The surface of FliW covered by this nanobody centers on a short helix and its neighboring loops, where leucine, isoleucine and proline side chains are exposed. Beside them, strands present phenylalanine, methionine and lysine, with acidic loop residues at the rim. FliW is a bacterial flagellar assembly factor.

Target sequence: MSGNVRTVSTTRFGLLEVGDDAMVRFPKGIPAFEDHTEWAFVGEDDSPVKWLQSLKDGDVALPVCPPHLILPSYQAKLTADDLKIIEASSEDELGIMVVLTIPGNVAEMTANLRAPLIFNYIKQLGCQVILSNEEYSVRHRVFAPGVPEASPCGGGEGS

Starting nanobody: QVQLQESGGGLVQAGGSLRLSCTTSGFTLSNNVMSWFRQAPGEEREFVGAIALNGGGTDYADSVKGRFTISRDNAKNTFYLQMNSLKTEDTAVYYCAKTEYRFEGNRFKEYIYWGQGTQVTVSS

All structures and effects described here are computed predictions, and none is measured in a laboratory. Residues are numbered sequentially along each chain, not by an antibody scheme. Each trial makes substitutions in the reference, the best binder so far, and is compared with it.

## Trial 1: Arg107His

Arg107, in the binder's CDR3, lies against target Tyr121 and forms a salt bridge with Glu93. With Arg107His, predicted affinity rises, and the variant becomes the reference. Histidine keeps only the Tyr121 contact, while binder Asn106 gains a hydrogen bond to that residue's backbone, which may outweigh the lost salt bridge.

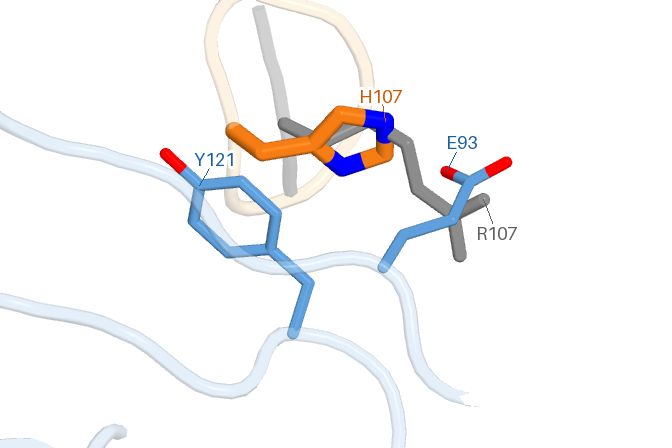
Arg107His beside target Glu93 and Tyr121, with the old side chain gray, the new one orange and target residues blue. These views use one predicted model apiece and draw its polar contacts as dashes; the discussion ignores those that don't recur across predictions.

## Trial 2: Gly56Asn and His107Leu

Gly56Asn alters a CDR2 residue that grazes target Val142 and Ala144, and His107Leu replaces the ring against Tyr121. The pair is predicted to impair binding severely and is dropped. The model finds no reliable placement for the binder, and neither substitution can be blamed alone.

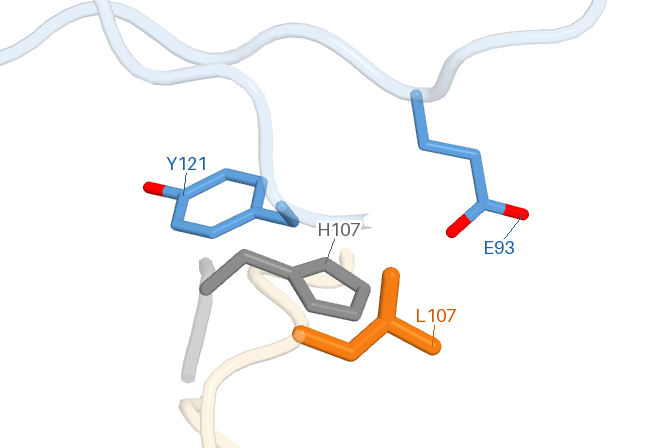
His107Leu with target Glu93 and Tyr121.

## Trial 3: Phe103Trp

Phe103 in CDR3 rests on target Phe41, Lys50 and Met97. Phe103Trp is predicted to strengthen binding and is carried forward. The binder shifts, and tryptophan reaches Asp45 as well, suggesting that its larger ring covers this patch more fully.

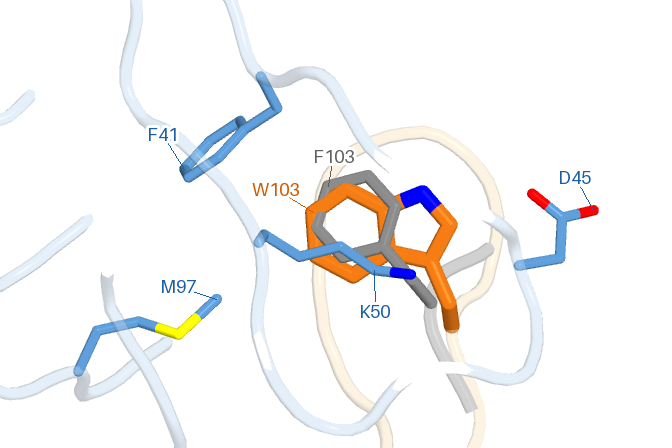
Phe103Trp with target Phe41, Asp45, Lys50 and Met97.

## Trial 4: Phe108Trp

Phe108, also in CDR3, contacts target Pro48, Lys50, Pro66 and Met97. Phe108Trp leaves predicted affinity about level, so the reference stands. Tryptophan adds target Ser47, and binder Asn106 meets target Phe41, but phenylalanine apparently supplies the useful packing already.

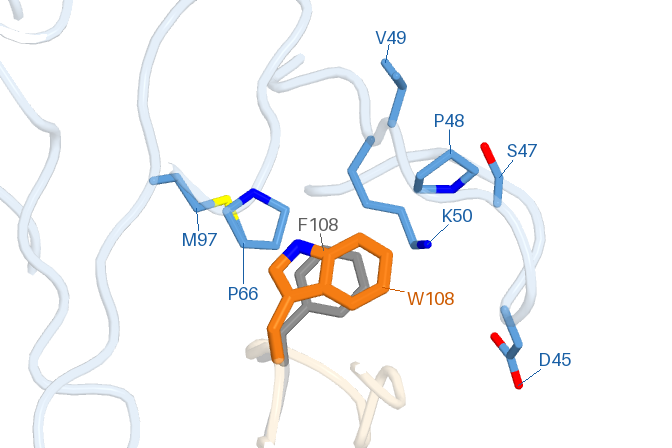
Phe108Trp with target Ser47, Pro48, Lys50, Pro66 and Met97.

## Trial 5: Trp103Gln

Trp103Gln puts a polar amide where the indole spans target Phe41, Asp45, Lys50 and Met97. Predicted affinity falls sharply, and tryptophan stays. No dependable complex emerges, but glutamine probably cannot replace a broad ring against these largely nonpolar groups.

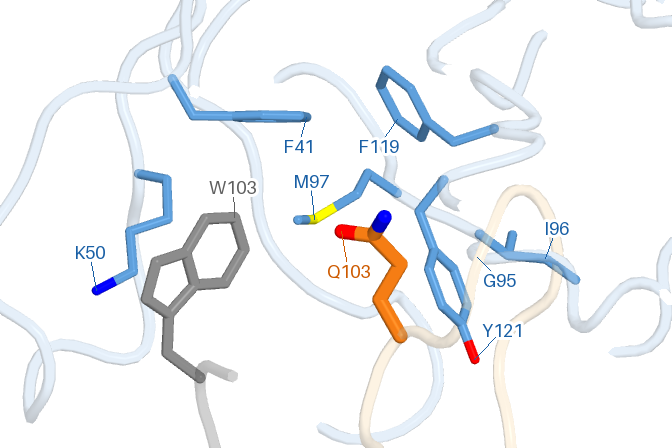
Trp103Gln laid onto the reference pose, near target Phe41, Lys50 and Met97.

## Trial 6: Tyr101His and Asn106Lys

In CDR3, Tyr101 touches target Pro66, His68 and Leu69, and Asn106 hydrogen-bonds to the Tyr121 backbone. Combining Tyr101His with Asn106Lys gives a far poorer predicted binder, which is set aside. Its placement is too uncertain to read. Reduced ring packing, a lost hydrogen bond or both could be responsible.

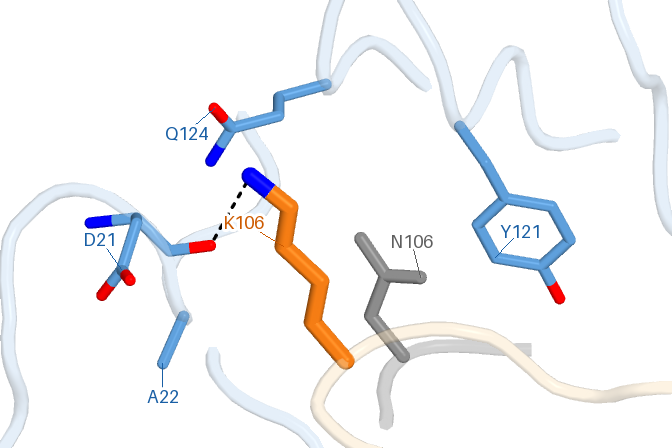
Asn106Lys with target Asp21, Ala22, Tyr121 and Gln124.

## Trial 7: Val33Ile and Asp59Asn

Val33Ile enlarges a CDR1 residue lying on target Leu69 and Pro72, while Asp59Asn neutralizes a CDR2 carboxylate bonded to the backbone and side chain of target Ser73. The predicted effect is strongly negative, and neither is kept. In a shifted pose, Ile33 adds target His68, Asn59 touches Pro72 and Ser73 without hydrogen bonds, and binder Tyr101 leaves Pro66 and His68. The missing bonds are a plausible cause, though the substitutions are not separated.

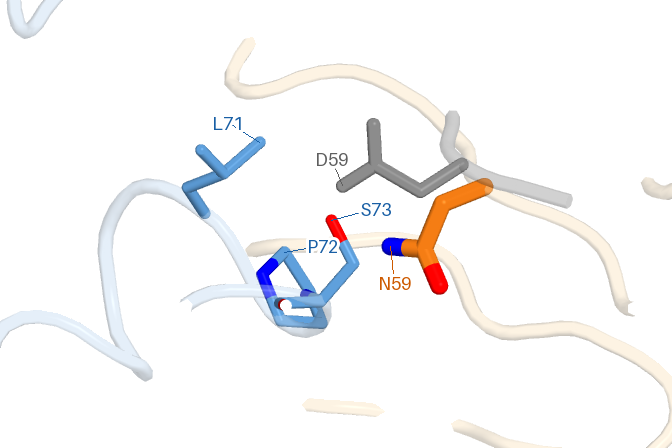
Asp59Asn with target Leu71, Pro72 and Ser73.

## Trial 8: Asn54Phe

Asn54 in CDR2 only brushes target Phe143. Asn54Phe is predicted to improve binding and enters the reference. The binder resettles with the ring among target Pro48, Cys65, Leu69, Ile70, Val142 and Phe143, probably filling a hydrophobic hollow that asparagine leaves vacant.

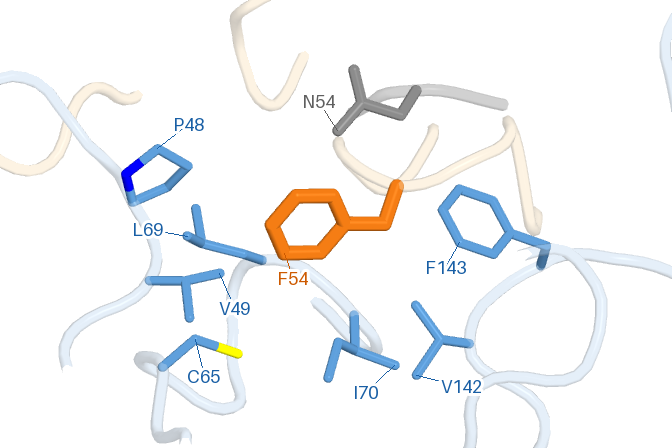
Asn54Phe, with the old binder laid onto the new pose, near target Pro48, Cys65, Leu69, Ile70, Val142 and Phe143.

## Trial 9: Asn106Leu

Asn106Leu removes the amide bonded to the backbone of target Tyr121. It is predicted to weaken binding greatly, so asparagine remains. Leucine contacts target Asp21, Ala22, Phe41 and Tyr121, bonding to the last through its own backbone. The pose moves, and although binder His107 gains target Glu93, binder Tyr101, Trp103 and Phe108 lose Pro66, Phe41 and Lys50, respectively. The new packing seems to displace the CDR3 aromatics.

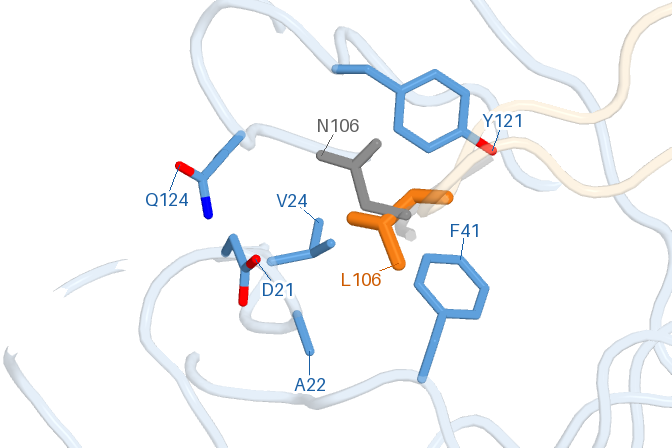
Asn106Leu with target Asp21, Ala22, Phe41 and Tyr121.

## Trial 10: Leu53Val and Phe54Ile

Binder Leu53 touches target Pro48 and Leu69 and bonds backbone to backbone with Leu69, while neighboring Phe54 occupies the hollow. With Leu53Val and Phe54Ile together, predicted affinity rises, and both are retained. Val53 preserves the Leu69 interactions. Ile54 contacts target Cys65, Leu69, Ile70 and Val142 and adds its own backbone bond to Leu69. The smaller, branched pair may seat the loop more closely, but neither earns individual credit.

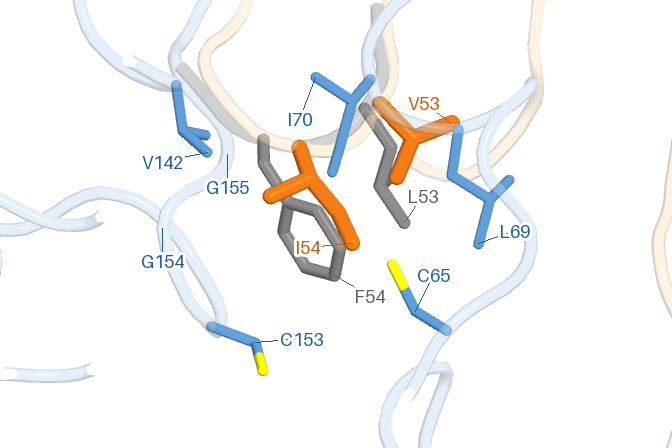
Leu53Val and Phe54Ile with target Cys65, Leu69, Ile70 and Val142.

## Trial 11: Trp103Phe

Trp103Phe restores the smaller ring where tryptophan covers target Phe41, Asp45, Lys50 and Met97. The variant is a poorer predicted binder and is not kept. The pose shifts and phenylalanine holds only Phe41 and Lys50, again suggesting that ring area matters here.

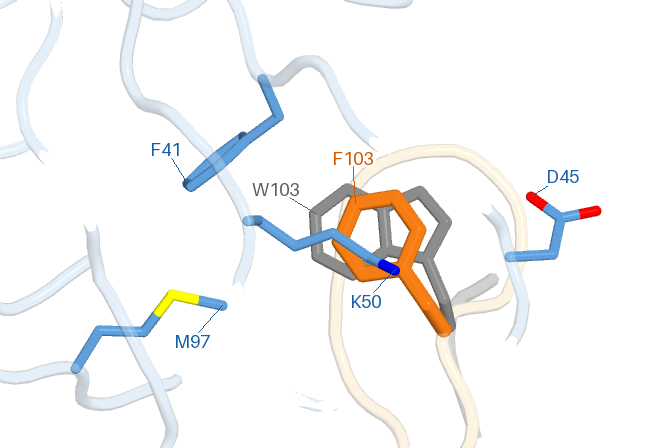
Trp103Phe with target Phe41, Asp45, Lys50 and Met97.

## Trial 12: Phe108Asp

Phe108Asp exchanges the ring on target Pro48, Lys50, Pro66 and Met97 for a carboxylate. Predicted affinity falls steeply, leaving the reference unchanged. The binder moves, and aspartate touches only Pro66, making no salt bridge with Lys50. A short, charged side chain appears ill suited to this mostly nonpolar site.

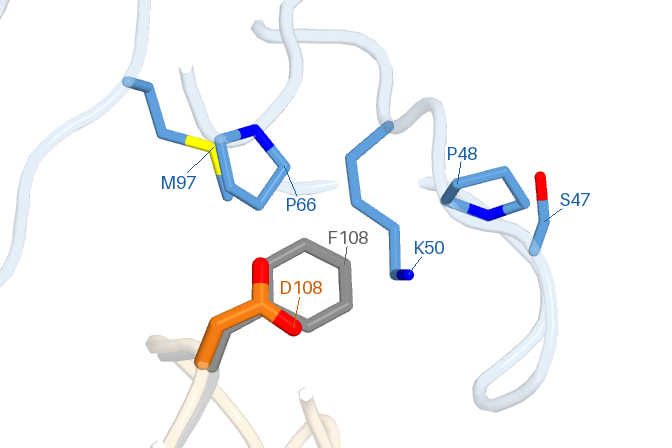
Phe108Asp with target Pro48, Lys50, Pro66 and Met97.

## Trial 13: Gly55Leu

Gly55 in CDR2 makes glancing contact with target Val142 and Phe143. Gly55Leu has a large negative predicted effect and is discarded. Leucine reaches target Leu69 and Val142, but the binder is repositioned. Despite some new contacts elsewhere, its Val33, Phe47 and Ala52 lose target Leu69, Ser73 and Ile70, respectively. The loop may need glycine's small size or backbone freedom.

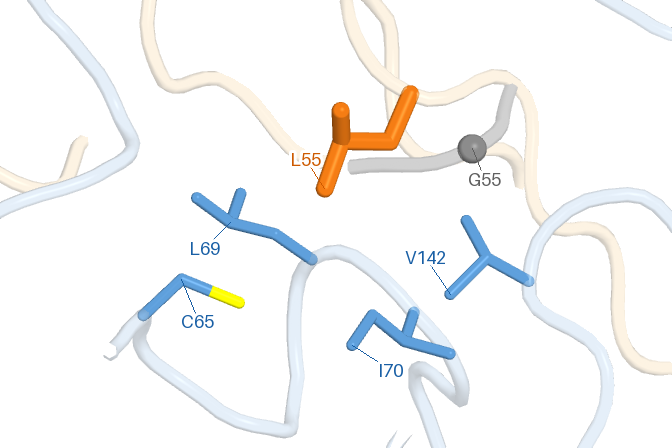
Gly55Leu, with the old binder laid onto the new pose, near target Cys65, Leu69, Ile70 and Val142.

## Trial 14: His107Tyr

His107Tyr enlarges the ring resting on target Tyr121. The substitution is predicted to impair binding, and histidine stays. Tyrosine touches the same residue, so the contacts do not explain the loss.

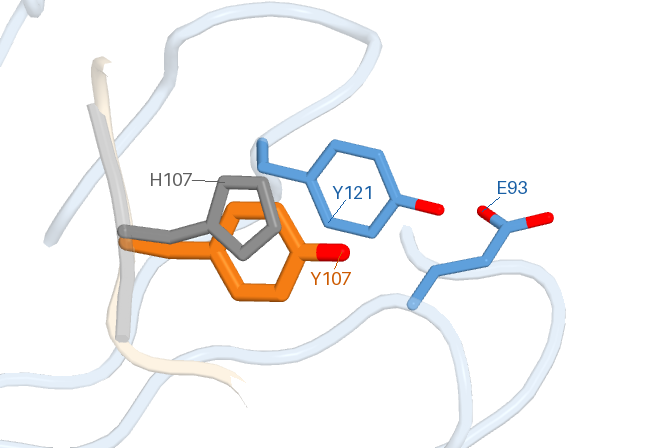
His107Tyr with target Glu93 and Tyr121.

## Trial 15: Ile54Leu

Ile54Leu moves the branch point of the side chain among target Cys65, Leu69, Ile70 and Val142. The predicted effect is roughly neutral, and the reference keeps isoleucine. Leucine gives up Val142 but retains the other contacts and the Leu69 backbone bond, so either shape seems to fit.

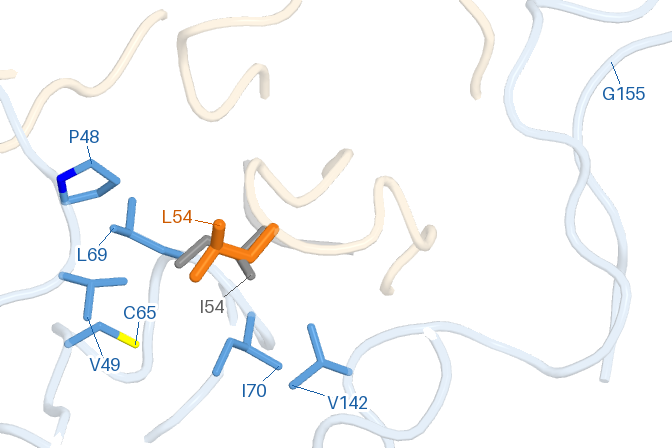
Ile54Leu with target Cys65, Leu69, Ile70 and Val142.

## Trial 16: Ile54Ala

Ile54Ala trims the same side chain in the target's hollow to a methyl group. The result is a much poorer predicted binder and is rejected. In the altered pose, alanine merely skims target Phe143 and Glu149, and its backbone no longer bonds to Leu69. Nonpolar bulk probably anchors this loop.

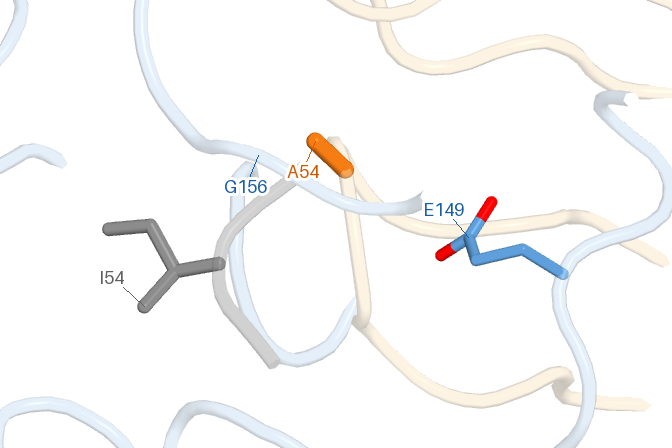
Ile54Ala, with the old binder laid onto the new pose, near target Glu149 and Gly156.

## Trial 17: Gly56Gln

Binder Gly56 now sits loosely beside target Gly156 and Glu157. Predicted affinity is essentially unchanged by Gly56Gln, and glycine is retained. Glutamine scarcely reaches Glu157, consistent with a peripheral position that has room to spare.

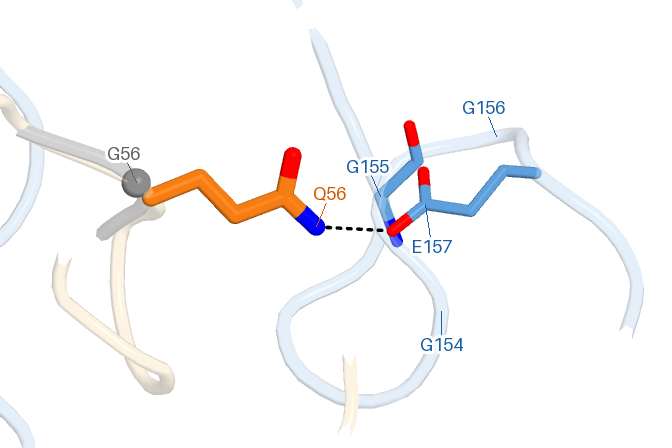
Gly56Gln with target Gly154, Gly155, Gly156 and Glu157.

## Final design and target preferences

The best design is the variant from trial 10, which differs from the start by Leu53Val, Asn54Ile, Phe103Trp and Arg107His. It is a far better predicted binder than the starting nanobody, and its interface is modeled with confidence.

Final sequence: QVQLQESGGGLVQAGGSLRLSCTTSGFTLSNNVMSWFRQAPGEEREFVGAIAVIGGGTDYADSVKGRFTISRDNAKNTFYLQMNSLKTEDTAVYYCAKTEYRWEGNHFKEYIYWGQGTQVTVSS

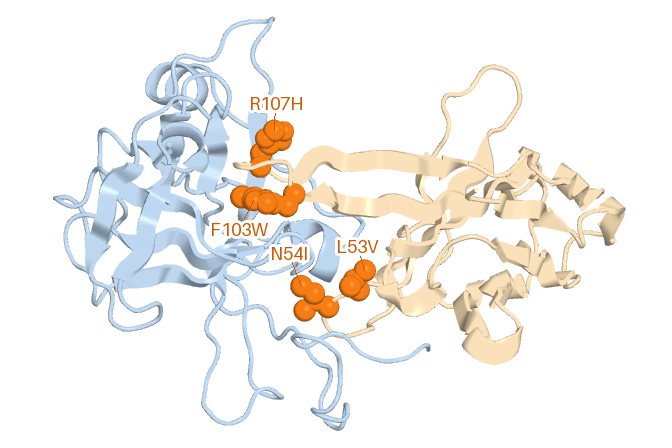
The final complex, with FliW pale blue, the binder pale orange and side chains that differ from the start as orange spheres.

Around the target's Leu69 and Ile70, the predictions favor a substantial hydrophobic residue at binder position 54, with isoleucine and leucine about equal alongside Val53, and backbone hydrogen bonds from both positions to Leu69. Over target Phe41, Lys50 and Met97, they favor aromatic CDR3 residues: tryptophan at 103, and phenylalanine or tryptophan at 108. Beside target Tyr121, asparagine at 106 and histidine at 107 fare best among those tried. Binder Asp59, bonded to target Ser73, and Tyr101, on the helix, appear worth keeping, although that evidence comes from paired substitutions.

The predictions disfavor a small or polar residue at 54, leucine at 55 or 106, and polar or charged replacements for the rings at 103 and 108. Added contacts appear to be of little use when they pull established ones off the target.